# Editing a nanobody against ribosomal protein L7Ae

Our target is ribosomal protein L7Ae from Acidaminococcaceae: MSEKDVAGALGLAQKAGKISSGDLGVKDALSGGKAKLLVIAADASPNTVKELKFLAEKASVPVISCMKRTELGLCIGKAPRAAVAVMDNGFAGLIMKKWNM

Our starting binder is a nanobody of 116 residues: EVQLVESGGGLVQAGGSLRLFCAASGFTVSSYPMAWLRQAPGKRREWVALIDSDGDIAYADSVKDRFTISRDNAKNTVSLQMNSLKPEDTAIYFCARYKGGDIDLWGQGTQVTVSS

Backbone model:
Amino acid sequence: MSEKDVAGALGLAQKAGKISSGDLGVKDALSGGKAKLLVIAADASPNTVKELKFLAEKASVPVISCMKRTELGLCIGKAPRAAVAVMDNGFAGLIMKKWNM
Amino acid sequence: EVQLVESGGGLVQAGGSLRLFCAASGFTVSSYPMAWLRQAPGKRREWVALIDSDGDIAYADSVKDRFTISRDNAKNTVSLQMNSLKPEDTAIYFCARYKGGDIDLWGQGTQVTVSS
């Protein structure tokens, strides 16, 4: 697996309008059934990880832990992000392929 | 100097097929993520299919299993095979290049019209 390749695929998904980020955006995407994949930064706080994994489990959304918050934000052109939600099955599949390589 | 030119659009009955072509000049298509997007009347431009520089492919749910993106490096083209076309697929189709995490180059678009 390569964090650089995951970051690249996240950037493509962001440009396609298929990323939700920020605390409320990610939670809304998970509870509203729009999230297809959750990416949590490796340095996200324990409380954040616990809460988001719980929401993802309820929504049957796969979760990966990848990159630091600064890198995760940077790859989508944003300030540091504890998590991003991928809202498209095509991009979720692409990202998971890069993750499992 | 860099340019994308789409072709292959036209009028087709529902259930039919079309193949779109995107010819690139001034750069090598295999060096960049390339995408097809479309814009239906009164709608925002939406992503359809993507092939990245590694050759990995993603499709929008609305076209998955009906459309196939491919790349011909010898001809420096990207293609979109569209099967089982529906009236909802009616749109102007655009070829695009990603560079630096952004779309920096668009073609002029080619019209696809699917009649019932």

The site is mostly helical. The target's Leu12, Phe91 and Leu94 offer hydrophobic surface, while its Lys15, Lys97 and Lys98 supply positive charge. The nanobody meets them with its three binding loops, CDR1 to CDR3, and with part of its framework. Residues are numbered sequentially along each chain, not by an antibody scheme.

Every structure and binding effect here is predicted by computation, and none is measured in a laboratory. Each step edits the best design so far, which we call the working design.

Step 1. We begin in CDR2 with Asp56 to Arg. What this does to predicted binding is weaken it greatly. The aspartate lies against the target's Lys97 and Lys98 and forms salt bridges with both, whereas the arginine variant has no reliable bound arrangement. A positive side chain probably repels the lysines. We keep Asp56.

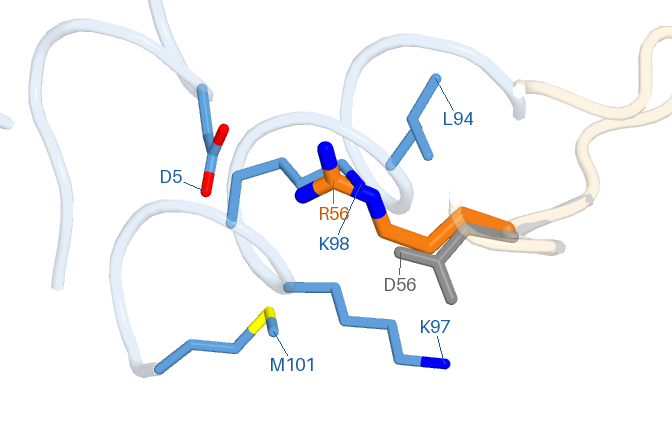
Asp56 to Arg, laid onto the earlier pose near the target's Lys97 and Lys98, with the old side chain gray, the new one orange and target residues blue. Only one of the repeated predictions is pictured each time, with dashes for its possible hydrogen bonds; some don't hold up in repeat predictions, and the text doesn't count them.

Step 2. The Asp56 to Glu mutant should bind the target less avidly than the working design. Glutamate touches the target's Leu94 and Lys98, but both salt bridges are gone. Since the charge is unchanged, the extra methylene seems to put the carboxylate in a less useful place. Asp56 stays.

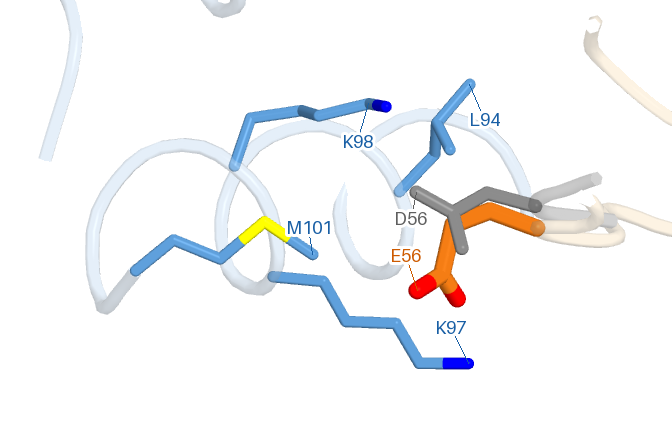
Asp56 to Glu, with the target's Leu94, Lys97 and Lys98.

Step 3. After Gly101 to Leu, in CDR3, the predicted affinity is about the same. Glycine only grazes the target's Gly11 and Lys15, while leucine rests against Gly11 and Cys75. Next door, however, the binder's Asp102 stops packing against Lys15. Gain and loss may cancel, and we leave the edit behind.

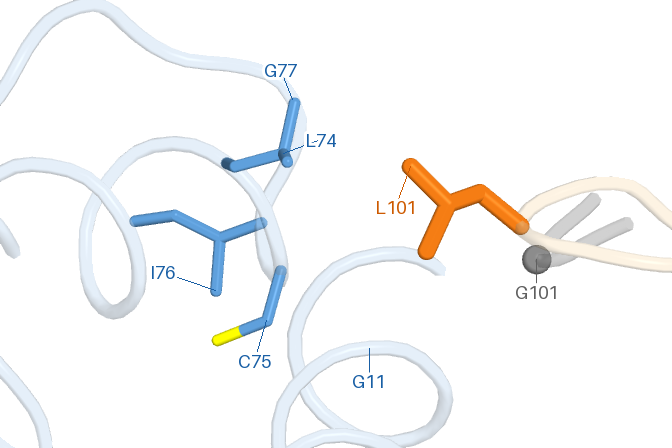
Gly101 to Leu, with the target's Gly11 and Cys75.

Step 4. Once Tyr98 to His is introduced in CDR3, the modelled interaction strengthens. Tyrosine contacts the target's Leu12 and Lys15, and histidine retains only Leu12. The smaller ring may fit more easily, but the contacts alone do not explain the gain. His98 enters the working design.

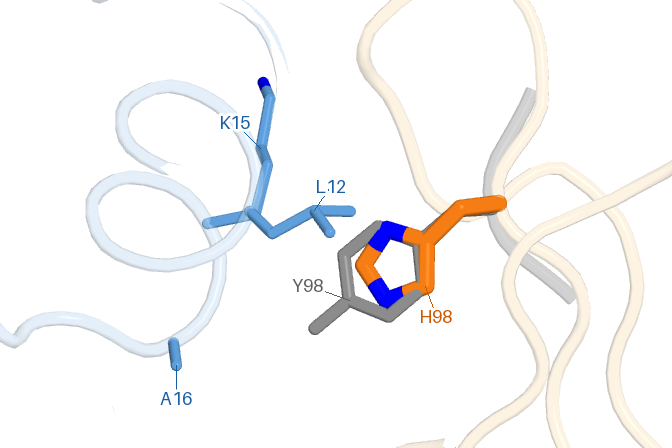
Tyr98 to His, with the target's Leu12, Lys15 and Ala16.

Step 5. What Asp56 to Tyr does to computed binding is weaken it sharply. In the working design, the aspartate now touches the target's Leu94 as well as pairing with Lys97 and Lys98. With tyrosine, no convincing complex emerges. A bulky neutral ring cannot make those salt bridges, which is the likely cost, so we discard it.

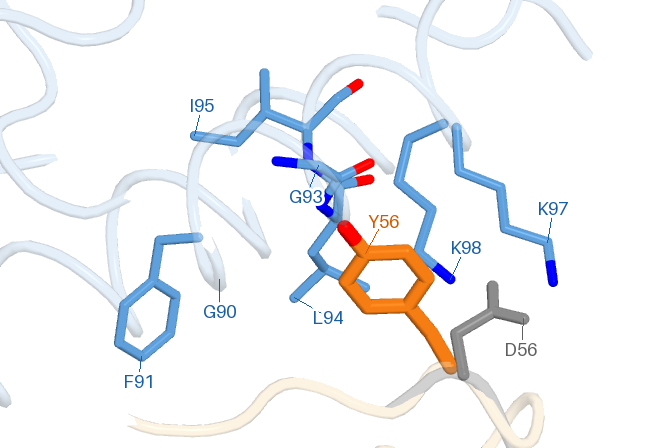
Asp56 to Tyr, laid onto the earlier pose near the target's Leu94, Lys97 and Lys98.

Step 6. The Ala58 to Arg mutant, altered in CDR2, should bind far less avidly than the working design. Alanine sits against the target's Gly90 and Leu94, and the arginine variant cannot be placed with confidence. Glycine lets a partner come very close to a helix, probably leaving little room for a long, charged side chain. We keep Ala58.

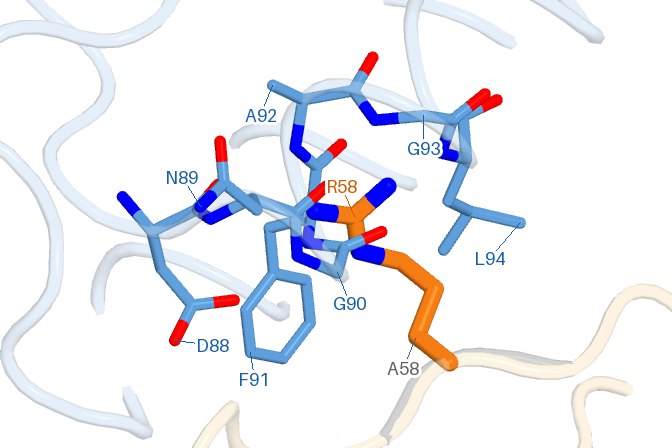
Ala58 to Arg, laid onto the earlier pose near the target's Gly90, Phe91 and Leu94.

Step 7. After Leu50 to Phe, also in CDR2, the expected affinity is much lower. Leucine makes a hydrophobic contact with the target's Leu12, but with phenylalanine the binding mode becomes uncertain. Both side chains are nonpolar, so the difficulty is presumably the size and shape of the rigid ring. Leu50 stays.

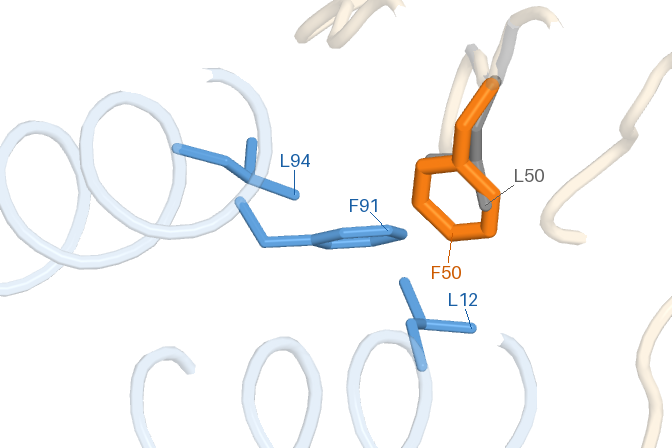
Leu50 to Phe, laid onto the earlier pose near the target's Leu12, Phe91 and Leu94.

Step 8. Once Asp52 to Leu is introduced in CDR2, the predicted interaction weakens greatly. A salt bridge to the target's Lys98 gives way to contact with its Leu94. Elsewhere, the binder's Leu50 gains the target's Phe91, its Pro33 loses the target's Leu12, and its Asp54 is no longer close to the target's Asp5. The new hydrophobic contacts apparently cannot repay the losses, and we retain Asp52.

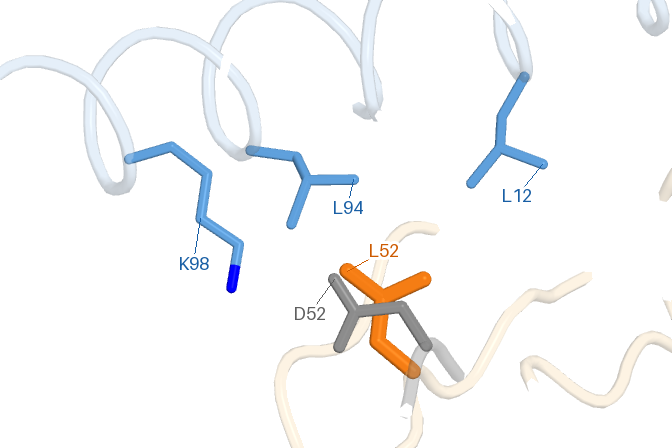
Asp52 to Leu, with the target's Leu12, Leu94 and Lys98.

Step 9. We turn to CDR1 and Pro33 to Phe. What this does to modelled binding is weaken it severely. Proline leans on the target's Leu12, whereas the variant has no dependable placement. The large ring may crowd the target, or the loop may need proline's constrained backbone. Pro33 remains.

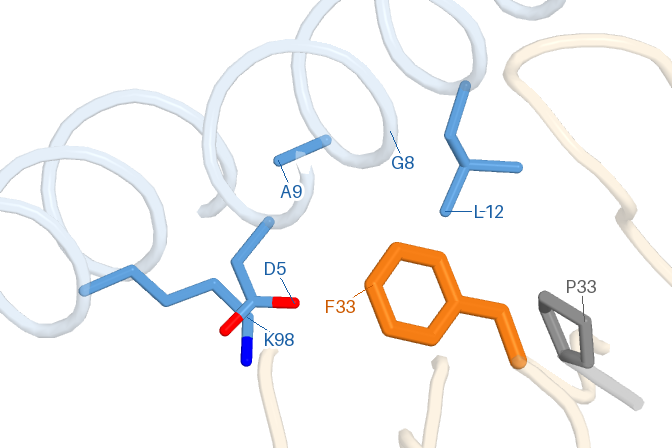
Pro33 to Phe, with the target's Gly8, Ala9 and Leu12.

Step 10. The Asp56 to Asn mutant should bind far less avidly than the working design. In place of the salt bridges to the target's Lys97 and Lys98, we get a complex too uncertain to read. Asparagine is nearly the size of aspartate but neutral, which suggests that the charge itself matters. We set the edit aside.

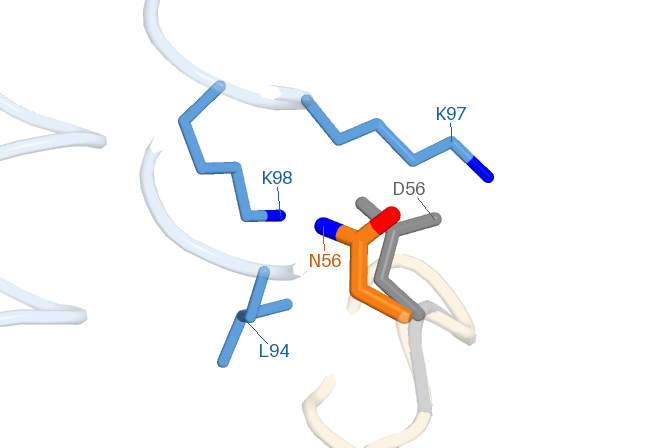
Asp56 to Asn, laid onto the earlier pose near the target's Leu94, Lys97 and Lys98.

Step 11. After Asp102 to Glu, in CDR3, the computed affinity is essentially the same. Either acid forms a salt bridge with the target's Lys15, so this pairing seems flexible enough to absorb the extra length. The working design keeps Asp102.

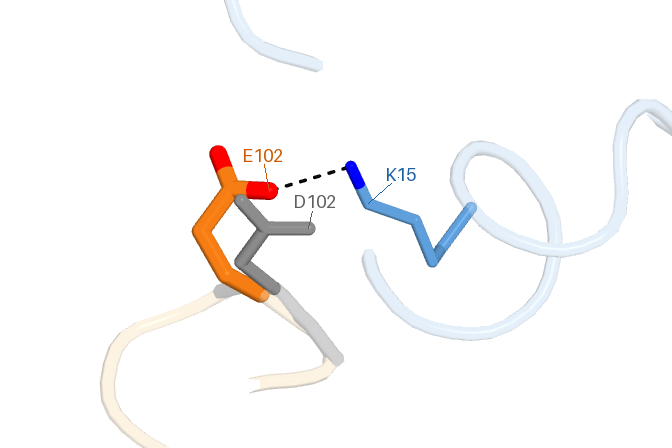
Asp102 to Glu, with the target's Lys15.

Step 12. Once Asp56 to Glu is introduced again, now alongside His98, the predicted interaction weakens greatly. Aspartate pairs with the target's Lys97 and Lys98, and this time glutamate yields no trustworthy complex. Length again appears to matter, though the contacts do not tell us why the penalty is larger than in step 2. Asp56 stays.

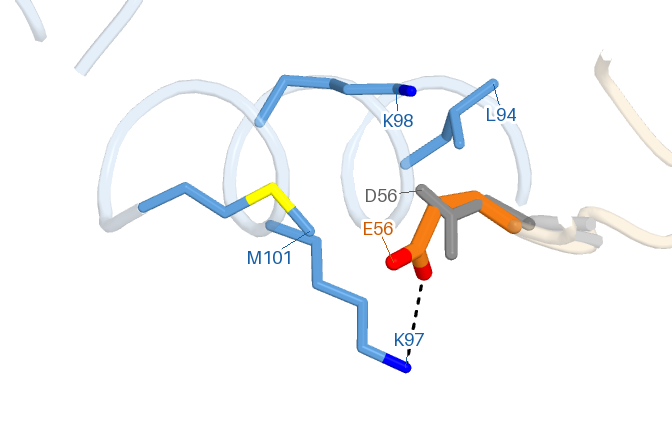
Asp56 to Glu, with the target's Leu94, Lys97, Lys98 and Met101.

Step 13. What Asp52 to Asn does to expected binding is weaken it sharply. The aspartate bridges to the target's Lys98, and its neutral counterpart leaves the binder's position unresolved. Together with the leucine in step 8, this points to a need for negative charge here. We keep Asp52.

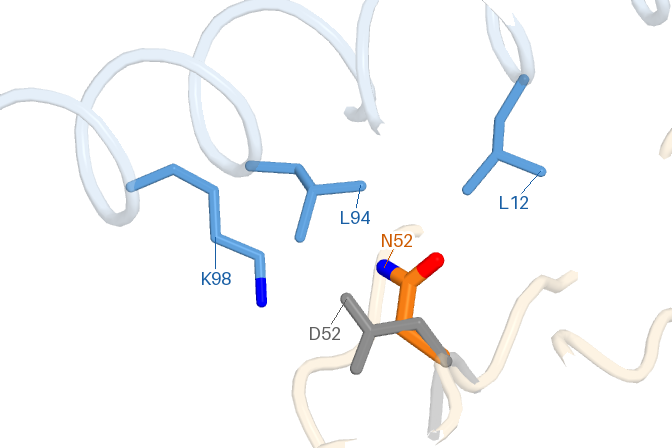
Asp52 to Asn, laid onto the earlier pose near the target's Leu12, Leu94 and Lys98.

Step 14. The Gly101 to Ser mutant should bind more avidly than the working design. Glycine merely brushes the target's Lys15, while serine settles against its Gly11. The gain comes even though the binder's Asp102 loses its salt bridge to Lys15. Leucine also reaches Gly11 in step 3 without benefit, so that contact is not the whole explanation. Serine's small size or polarity may help, although the two edits are made on different backgrounds. We carry Ser101 forward.

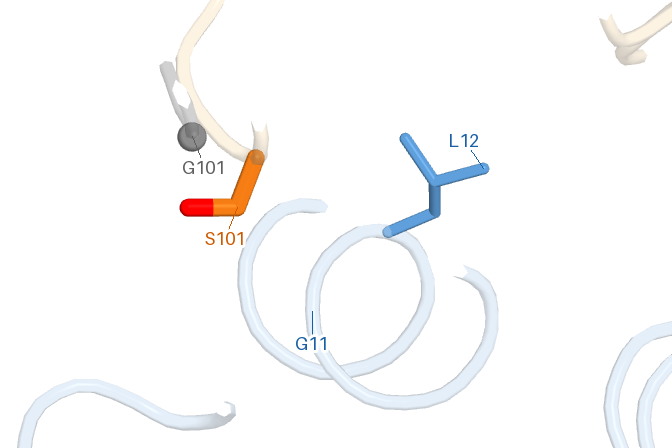
Gly101 to Ser, with the target's Gly11 and Leu12.

Step 15. After Asp54 to Leu, in CDR2, the predicted affinity is about the same. The aspartate forms a salt bridge with the target's Lys98 but also lies near its negatively charged Asp5. Leucine hardly reaches Lys98. Removing an attraction and a repulsion together may leave the balance unchanged, and Asp54 remains.

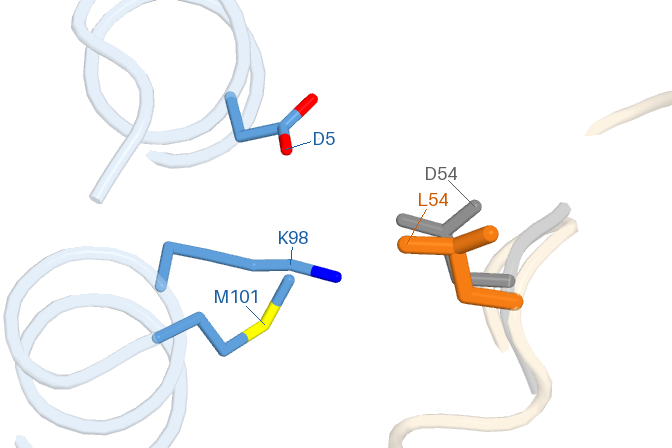
Asp54 to Leu, with the target's Asp5, Lys98 and Met101.

Step 16. Once Tyr59 to Ile is introduced in CDR2, the modelled interaction strengthens. Both residues only skim the target's Asp88 and Gly90, and the new contacts appear elsewhere. The binder's Trp47 reaches the target's Lys18, its Ala58 meets the target's Phe91, and its Asp61 gains a backbone hydrogen bond to the target's Asp88. The effect looks indirect, perhaps a small reseating of this face of the nanobody. We adopt Ile59.

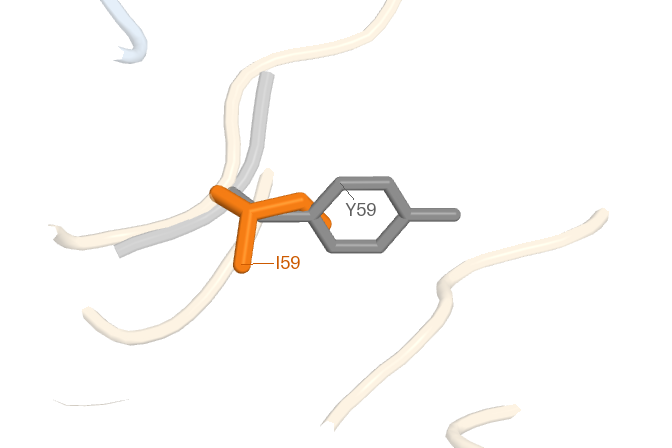
Tyr59 to Ile, with no target residue near enough to be drawn.

The best design overall combines Tyr98 to His, Gly101 to Ser and Tyr59 to Ile. It is predicted to bind far better than the starting nanobody, with a confidently modelled interface.

Here is its sequence: EVQLVESGGGLVQAGGSLRLFCAASGFTVSSYPMAWLRQAPGKRREWVALIDSDGDIAIADSVKDRFTISRDNAKNTVSLQMNSLKPEDTAIYFCARHKGSDIDLWGQGTQVTVSS

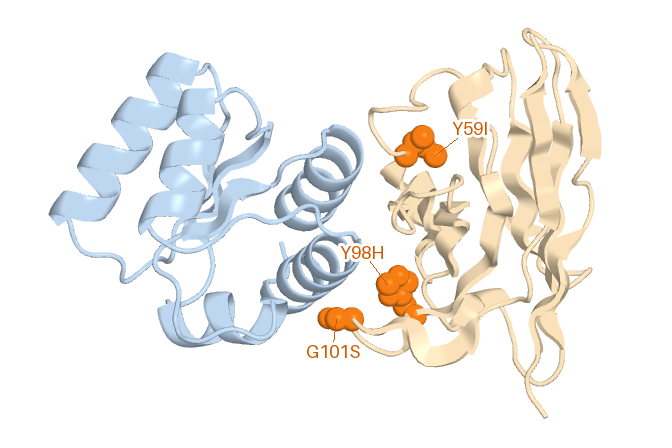
The whole final complex, with the target pale blue, the binder pale orange and the side chains that differ from the start as orange spheres.

So what does this target want from a binder? The predictions favor short, negative side chains facing its Lys97 and Lys98, supplied by the binder's Asp52 and Asp56. Neutral replacements fare poorly at both positions, and at 56 even glutamate is disfavored. The binder's Asp54 and Asp102 are more forgiving in the edits tried.

Against the target's Leu12, Gly90, Phe91 and Leu94, the predictions favor the binder's nonpolar, nonaromatic Pro33, Leu50 and Ala58. Framework residues Trp47 and Asp61 extend the interface around the target's Asp88, though no edit tests them. In CDR3, histidine is preferred at 98 and serine at 101, while isoleucine at 59 in CDR2 appears to help from the margin.

Above all, the predictions favor keeping the aspartates at 52 and 56 and avoiding added bulk at 33, 50 and 58.